# Binding a strand and its flanking loops on a PaaI family thioesterase

The site on this PaaI family thioesterase from Comamonadaceae poses a mixed chemical problem. An exposed strand offers backbone groups that need hydrogen-bond partners, yet its side chains are largely nonpolar, and around it lie tyrosines, charged residues and a loop rich in proline and glycine. A binder has to cover the greasy surface without stranding the polar groups.

Target sequence: MSASHSVPDSAALPGLSGPLPPFLQTVGMRNLVVADGQASIELDFDAAVHANGIGVAHGGVLCTLLDVVMGYAAYAWPANPGPIVTVNQNVQFINAMRGPVRVRGWVVNGGKSMVFCSAEVLDQADNSIAIGQGAFKKIALNRGGRFEINGVS

Starting design, a 64-residue minibinder: GIETVDHKGYEIIYDKDDDDSLMLIKKKNKNKFVIVNKSDVLKNAKNLKEFLDAAVKLAEELLK

Predicted complex (target, then binder):
């Protein structure tokens, strides 16, 4: 039974100043934790959702995990908190993802307009699955706390 | 619909009508929060108070 009466353009998340992030749910990411320029998230491997043509997690899943944790780390950086957009990332794929992973990201440094982060994906035995580095640009919010992306092109 | 509730120092935002949705639990006056599955909170709650208490407990465990 579905009761979909909550289809709003105004489902803003206070503190995030934007829509609920449905992509986390779509990918199956869980237990997002964000604090003090750091973020972590978990993903259980589901071959029906995540697998590529040879049966391991698609590289895009790893790229997504790294982007999400770095982006939230940048969002929650105490020296300059607030919304961001991804400018770029670099990813090193080290081992195939065949099972559950833990992911963490953290701010390395930044300034008024840019924040630079690192991240890693680890399996249950703490083996490195992927590592990443990314740059994020601070953006302005519109009035009322709604999320708005400026200057992205 | 979306509910926003202040409970024990947290702002809790959830969809009261969708048990399969995500929910946000933000520590007030801090830039600290978690996003979890509503179902993970519901499994230990029999009423609204227990649900809100479970949400805060989960957030405290994760933010530790």
């Amino acid at each position: 039974m579905s009761a979909s009466h909550s289809v709003p353009d105004s489902a803003a998340l206070p503190g995030l100043s934007g829509p609920l992030p449905p992509f986390l749910q779509t990918v199956g990411m869980r237990n997002l934790v964000v604090a003090d320029g750091q973020a972590s998230i978990e993903l259980d491997f589901d071959a029906a959702v995540h697998a590529n043509g040879i049966g391991v997690a698609h590289g895009g899943v790893l790229c997504t995990l790294l982007d999400v944790v770095m982006g939230y780390a940048a969002y929650a950086w105490p020296a300059n908190p607030g919304p961001i957009v991804t400018v770029n990332q670099n990813v090193q794929f080290i081992n195939a993802m065949r099972g559950p992973v833990r992911v963490r990201g953290w701010v390395v440094n930044g300034g008024k307009s840019m924040v630079f982060c690192s991240a890693e994906v680890l399996d249950q035995a703490d083996n490195s699955i992927a590592i990443g580095q990314g740059a994020f640009k601070k953006i302005a919010l519109n009035r009322g706390g709604r999320f708005e992306i400026n200057g992205v092109s | 619909g979306i509910e926003t509730v202040d409970h024990k120092g947290y702002e809790i935002i959830y969809d009261k009508d969708d048990d399969d949705s995500l929910m946000l639990i933000k520590k007030k006056n801090k830039n600290k929060f978690v996003i979890v599955n509503k179902s993970d909170v519901l499994k230990n709650a029999k009423n609204l108070k227990e649900f809100l208490d479970a949400a805060v407990k989960l957030a405290e465990e994760l933010l530790k």

All structures and binding outcomes here are computed predictions, and none comes from an experiment.

In the starting design, the binder's fourth strand pairs with the target's strand, with backbone hydrogen bonds from binder F33 to target V34 and from binder I35 to target L32. F33 also packs against target Y72 and Y75, binder V34 and L62 rest on target V33, and binder K32 forms a salt bridge with target D36. Swaps always refer to binder positions.

## Trial 1: D20N and K32R

Together, D20N and K32R rank better than the starting design, and both are carried forward. On the fourth strand, arginine keeps lysine's salt bridge to target D36 and its packing on A35, and adds packing on D36, plausibly through its broad guanidinium group. Loop residue 20 loses its backbone hydrogen bond to target Q25. As the pose shifts, binder N31 gains a backbone hydrogen bond with target D36, binder D40 forms a salt bridge with target R30, and binder I35 leaves target P21. Neither swap can be credited alone.

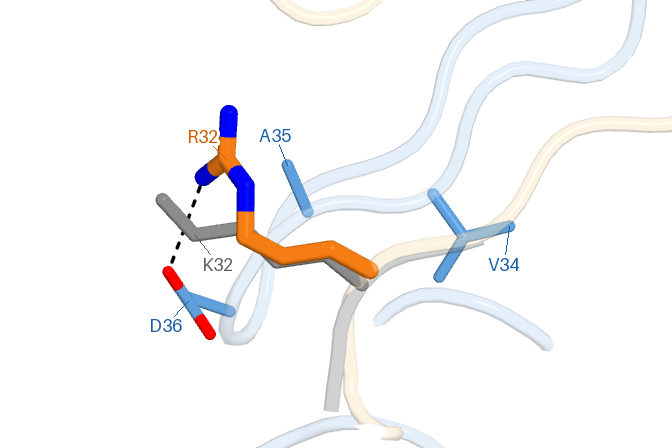
K32R beside target V34, A35 and D36, with the old side chain gray, the new one orange and the target's residues blue. These views use one predicted model apiece and draw its polar contacts as dashes; some don't hold up in repeat predictions, and the text doesn't count them.

## Trial 2: V36I

V36I is predicted to be neutral and is not kept. Valine and isoleucine at this fourth-strand position both only graze target N31, so the extra carbon finds little to cover. Binder L24 gains packing on target L16, while the bridge from binder D40 to target R30 disappears.

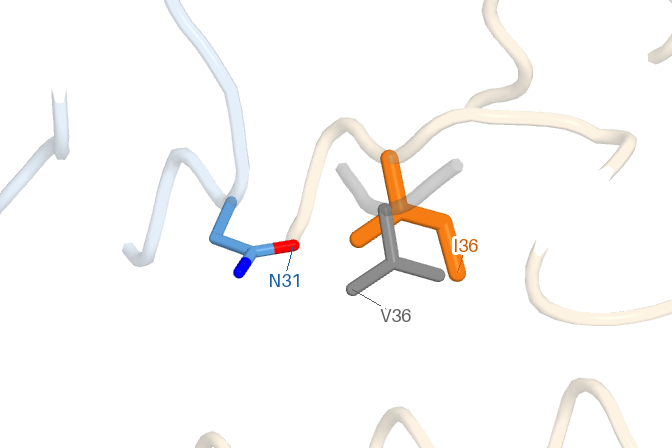
V36I near target N31.

## Trial 3: L22F and L62M

The combination of L22F and L62M ranks worse than the best design so far. On the third strand, L22 only brushes target P19, and phenylalanine finds no stable partner. On the second helix, methionine keeps leucine's packing on target V33 and also reaches target N31. These small changes do not reveal which swap is responsible.

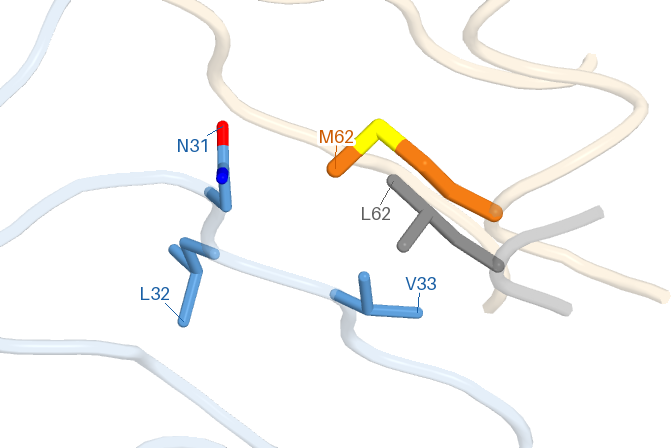
L62M with target N31, L32 and V33.

## Trial 4: N31Q and V34A

N31Q with V34A is predicted to be strongly deleterious. The variant cannot be placed on the target with confidence, so its contacts are unknown. Beforehand, binder loop residue N31 bonds to the backbone of target D36 and packs on A76, while binder V34 covers target V33. Lengthening one side chain and trimming the other may disturb the strand pairing.

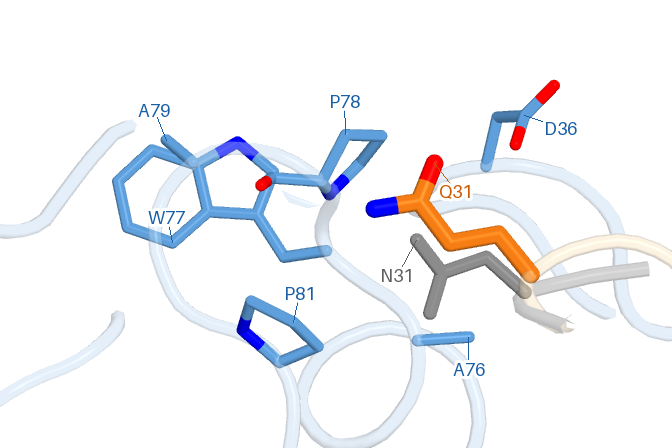
N31Q, laid onto the earlier design's pose, with target D36, A76 and P78 among the residues drawn.

## Trial 5: N29M

On its own, N29M is expected to hurt binding. The loop asparagine hydrogen-bonds to target D36, whereas methionine's side chain cannot donate such a bond and settles against nothing. Binder S21 and M23 gain contacts with target L20 and L16, respectively, but the bridge to target R30 is lost. A polar residue appears to suit this loop better.

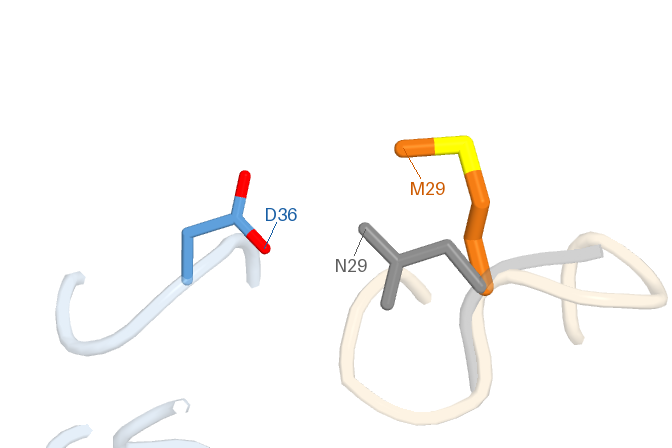
N29M near target D36.

## Trial 6: L22A

L22A ranks worse. Leucine's light touch on target P19 vanishes with alanine, although binder I2 and I13 now pack on that proline and binder N37 reaches target L20. The bridge to target R30 again drops out. The lost touch seems too small to explain the result, so leucine may also support the binder's own sheet.

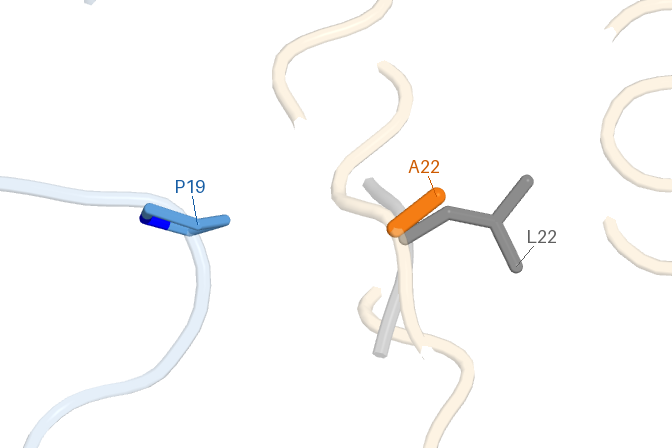
L22A near target P19.

## Trial 7: L24I and R32K

Pairing L24I with R32K ranks far worse. Neither leucine nor isoleucine at binder position 24, on the third strand, holds a lasting contact with the target. Lysine at 32 preserves both the salt bridge to target D36 and the packing on A35 and D36. The contacts do not account for this large drop.

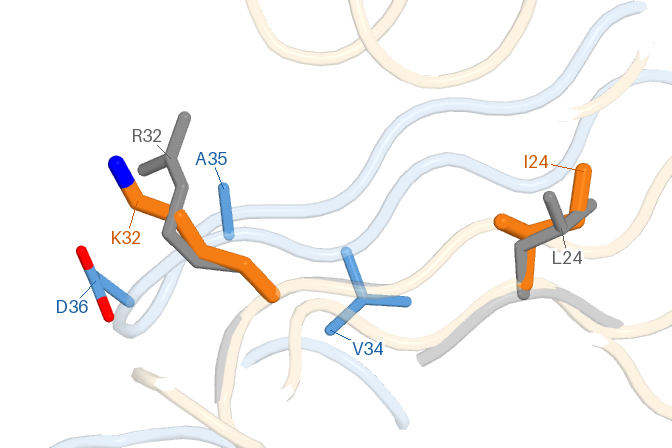
R32K and L24I, with target V34, A35 and D36.

## Trial 8: L24K

L24K is predicted to be beneficial and joins the best design so far. Where leucine has no regular partner, lysine just reaches L16 and S17 in the target's loop. Its long, flexible chain and charged tip plausibly suit a partly exposed spot lined with backbone carbonyls. The swap is isolated, so the gain is its own, but such faint contacts leave the reason uncertain.

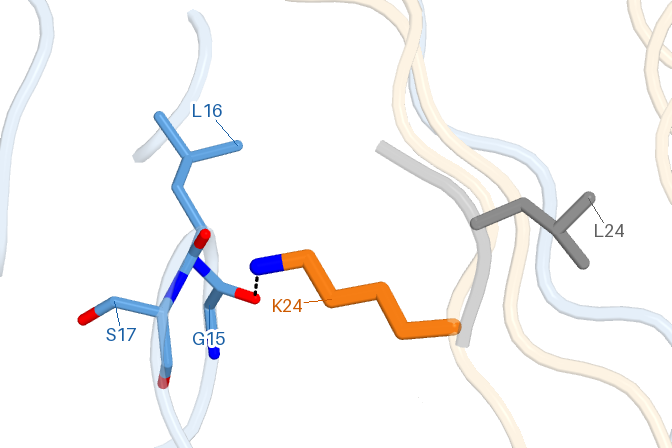
L24K near target G15, L16 and S17, with the old binder laid onto the new pose.

## Trial 9: L22Y and F33Y

L22Y and F33Y together are expected to hurt. Binder L22 by now packs on target L24 and Q25; tyrosine instead lies on target L20 and Q25 and hydrogen-bonds to the backbone of target M29. At 33, tyrosine keeps its backbone bond and packing with target V34 but loses Y72 and Y75, perhaps because its hydroxyl fits poorly there. The pose shifts, and binder N20 loses a backbone bond to target Q25 that it had regained. Either swap could be responsible.

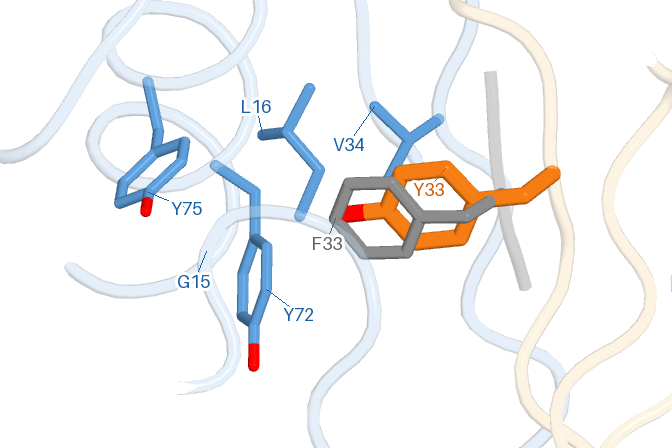
F33Y with target L16, V34, Y72 and Y75.

## Trial 10: K26F and A55S

With K26F and A55S the design ranks better, and both swaps are retained. Lysine 26, on the third strand, has no settled contact, whereas phenylalanine packs on target L16, giving that nonpolar side chain a matching partner. Binder K24 now bonds to the backbone of target G18 and packs on L20, and binder I13 packs on target S17. Position 55, on the second helix, makes no steady target contact as either residue. K26F is therefore the likelier contributor, though it is not tested alone.

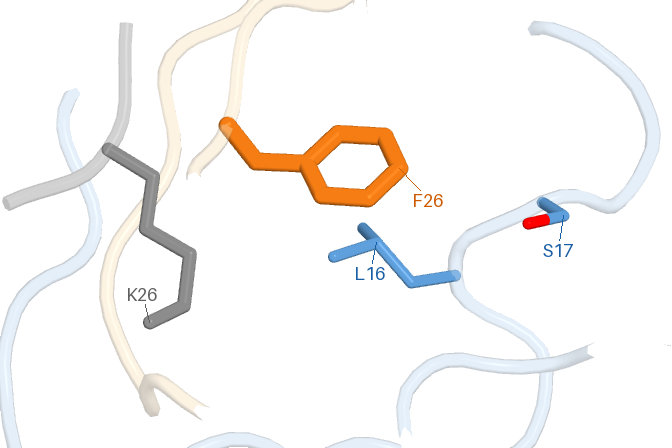
K26F beside target L16 and S17.

## Trial 11: L22S and L62G

Introducing L22S and L62G is predicted to be highly deleterious. Serine trades leucine's packing on target L24 and Q25 for a hydrogen bond to the backbone of target L20. Glycine leaves target V33 almost untouched by position 62 and may loosen the binder's helix. In the shifted pose, binder I35 gains target P19 and L20, but binder K24 loses target G18 and L20, and binder N20 loses its bond to Q25. The new contacts apparently cannot replace the lost ones.

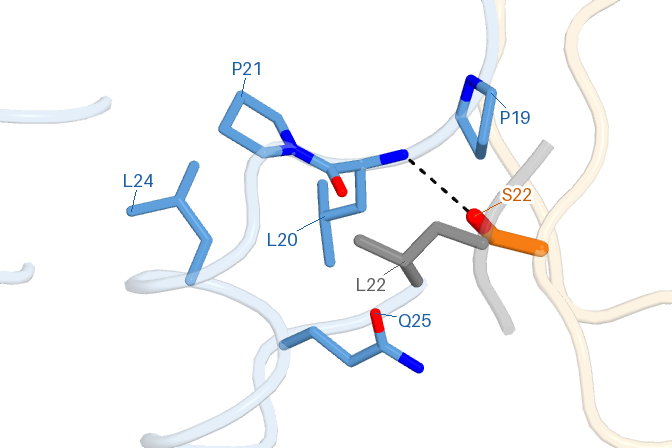
L22S among target L20, P21, L24 and Q25.

## Trial 12: F33W and V34A

The variant carrying F33W and V34A ranks far worse. Binder F33 at this stage packs on target L13, L16, V34, Y72 and Y75. Tryptophan keeps the backbone bond but packs only on V34 and Y72, suggesting that the larger ring cannot sit the same way. Alanine gives up valine's packing on target V33. The pose shifts, with binder L63 reaching target V33 and binder N31 leaving A76. Both swaps shed nonpolar contact, and their effects cannot be separated.

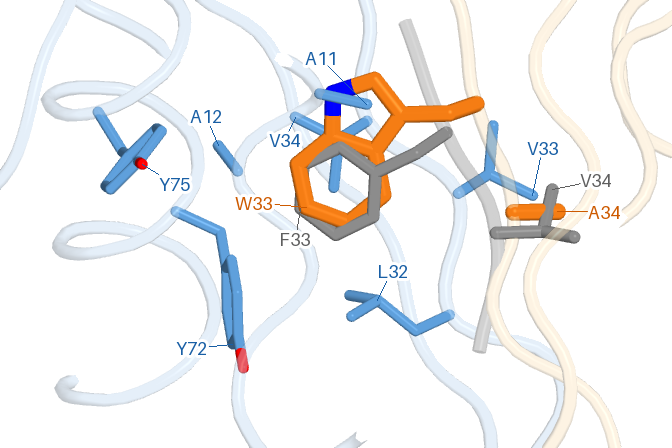
F33W and V34A with target V33, V34, Y72 and Y75.

## Trial 13: N20D and R32G

N20D plus R32G is expected to hurt. Aspartate keeps the backbone hydrogen bond to target Q25, which needs no particular side chain. Glycine removes the salt bridge to target D36 and the packing on A35 and D36, and it generally favors strands poorly, making it the likelier cause. A bond from binder N31 to the backbone of target A76 and a restored bridge to target R30 do not compensate.

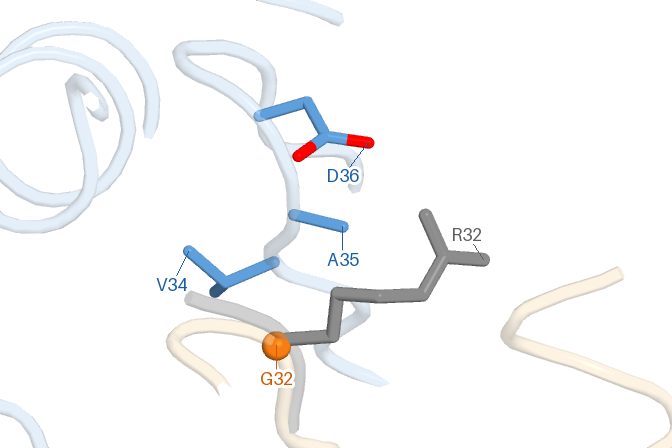
R32G with target V34, A35 and D36.

## Trial 14: M23V and R32N

Making both M23V and R32N ranks worse. On the third strand, valine loses methionine's glancing contact with target L20. Asparagine at 32 still packs on target A35 but, being short and neutral, forms no salt bridge with D36. Binder N31 also loses its backbone bond to that aspartate, and binder I13 and L22 lose some packing. Weaker engagement of target D36 is a plausible cause, though M23V may contribute.

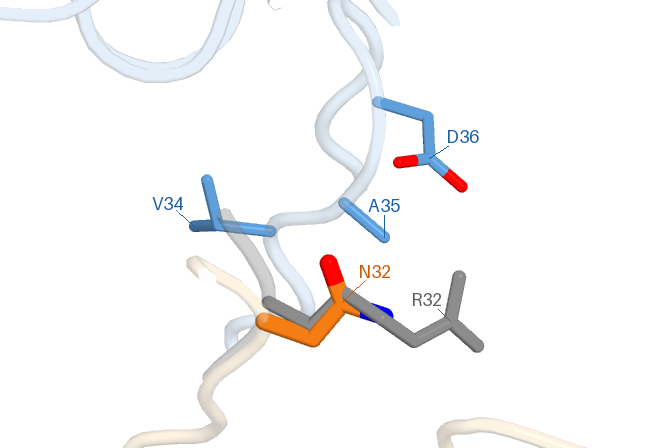
R32N with target V34, A35 and D36.

## Trial 15: N20S and V34L

N20S and V34L together are expected to hurt badly. Serine preserves the backbone bond to target Q25. Leucine, although larger than valine, only skims target L32 and V33, so valine's compact, branched shape may matter more than bulk. Binder N31 and F33 both lose target L13, and binder K24 loses its bond to G18, while the bridge to target R30 returns. Suspicion falls on V34L, without a single swap to confirm it.

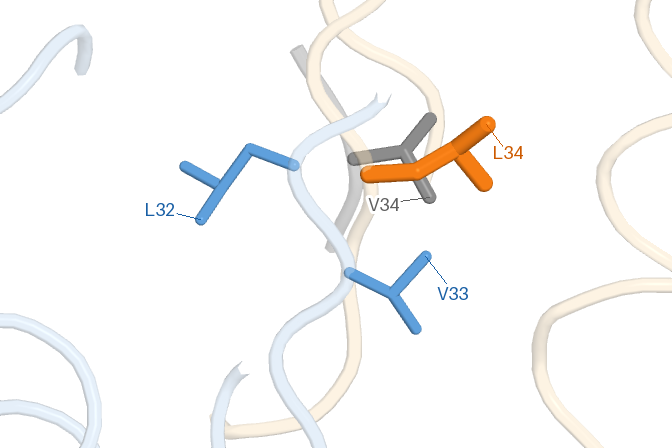
V34L beside target L32 and V33.

## Trial 16: S21R and L62H

S21R combined with L62H ranks far worse. Loop residue 21 stays marginal, with serine grazing target Q25 and arginine grazing Q25 and L20. Histidine still packs on target V33, though its polar ring may be a poorer match for valine. The visible losses lie elsewhere, as binder F26 leaves target L16 and binder N31 and F33 leave target L13. How either swap causes this is unclear.

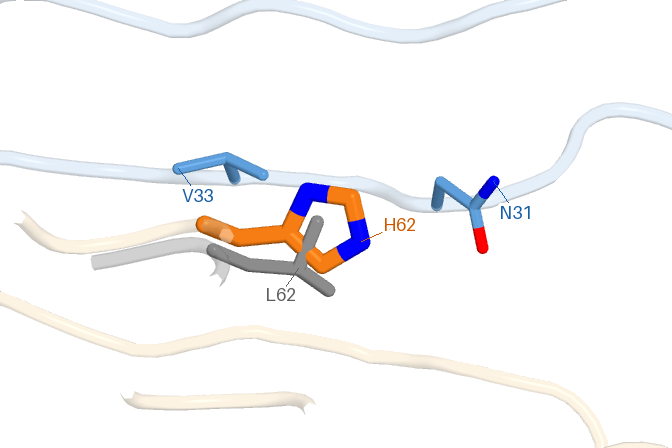
L62H with target N31 and V33.

## Trial 17: N29G and R32K

The pair N29G and R32K is predicted to be deleterious. Binder N29 now lightly touches target S10, A11 and A12, and glycine gives that up while probably making the loop more flexible. Lysine keeps the salt bridge to target D36 and packing on A35, but not the packing on D36. Binder I13 and N31 lose target S17 and L13, respectively. The result is consistent with a preference for arginine, but does not isolate it.

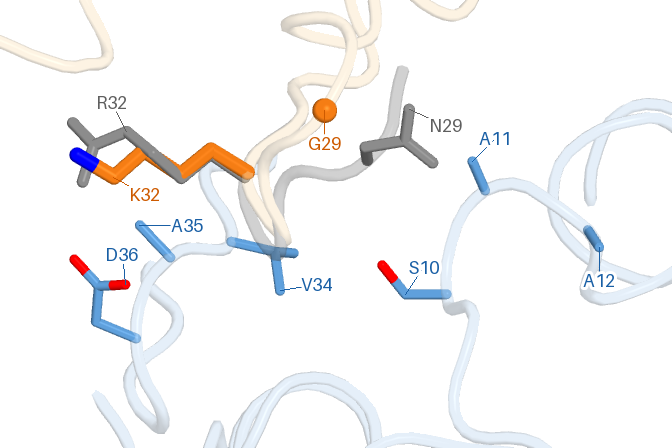
R32K and N29G with target S10, A11, A12, A35 and D36.

## The resulting design

The best design overall comes from trial 10 and carries D20N, L24K, K26F, R32 in place of K32, and A55S. It ranks far better than the start, and its interface is predicted with confidence.

Final sequence: GIETVDHKGYEIIYDKDDDNSLMKIFKKNKNRFVIVNKSDVLKNAKNLKEFLDASVKLAEELLK

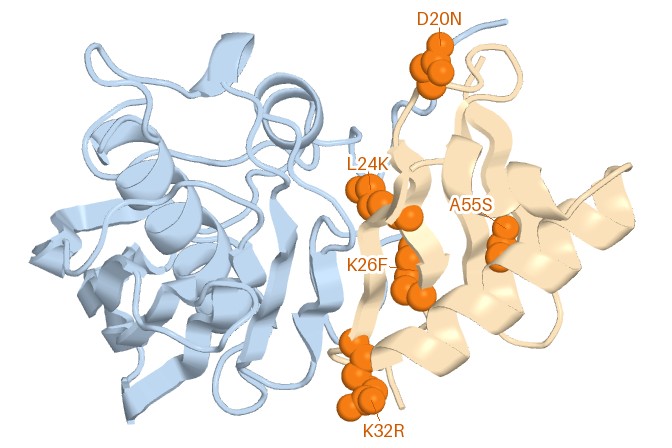
The final complex, with the target pale blue, the binder pale orange and side chains that differ from the start as orange spheres.

## What this target wants from a binder

The predictions favor strand pairing from binder N31, F33 and I35 to the backbone of target D36, V34 and L32. Along that stretch, they favor a long positive side chain at 32, preferably arginine, facing target D36; phenylalanine at 33, between the target's loop leucines and its tyrosines; and valine at 34, which covers target V33 together with binder L62. Binder I35 adds nonpolar packing on target P21, L24 and L32.

On the third strand, the predictions favor leucine at 22 against target L24 and Q25, lysine at 24 to reach the backbone of target L16 and G18, and a nonpolar ring at 26 to cover L16. Binder position 20 meets target Q25 through its backbone, and asparagine is preferred to methionine at 29.

The changes to avoid are larger or more polar rings at 33, short neutral residues at 32, and replacements for the binder's V34, L22 and L62. Most of this evidence comes from paired swaps, with only L24K, N29M, L22A and V36I tested alone. The salt bridge to target R30 is a poor guide, since it disappears in a neutral variant and returns in ones that rank worse.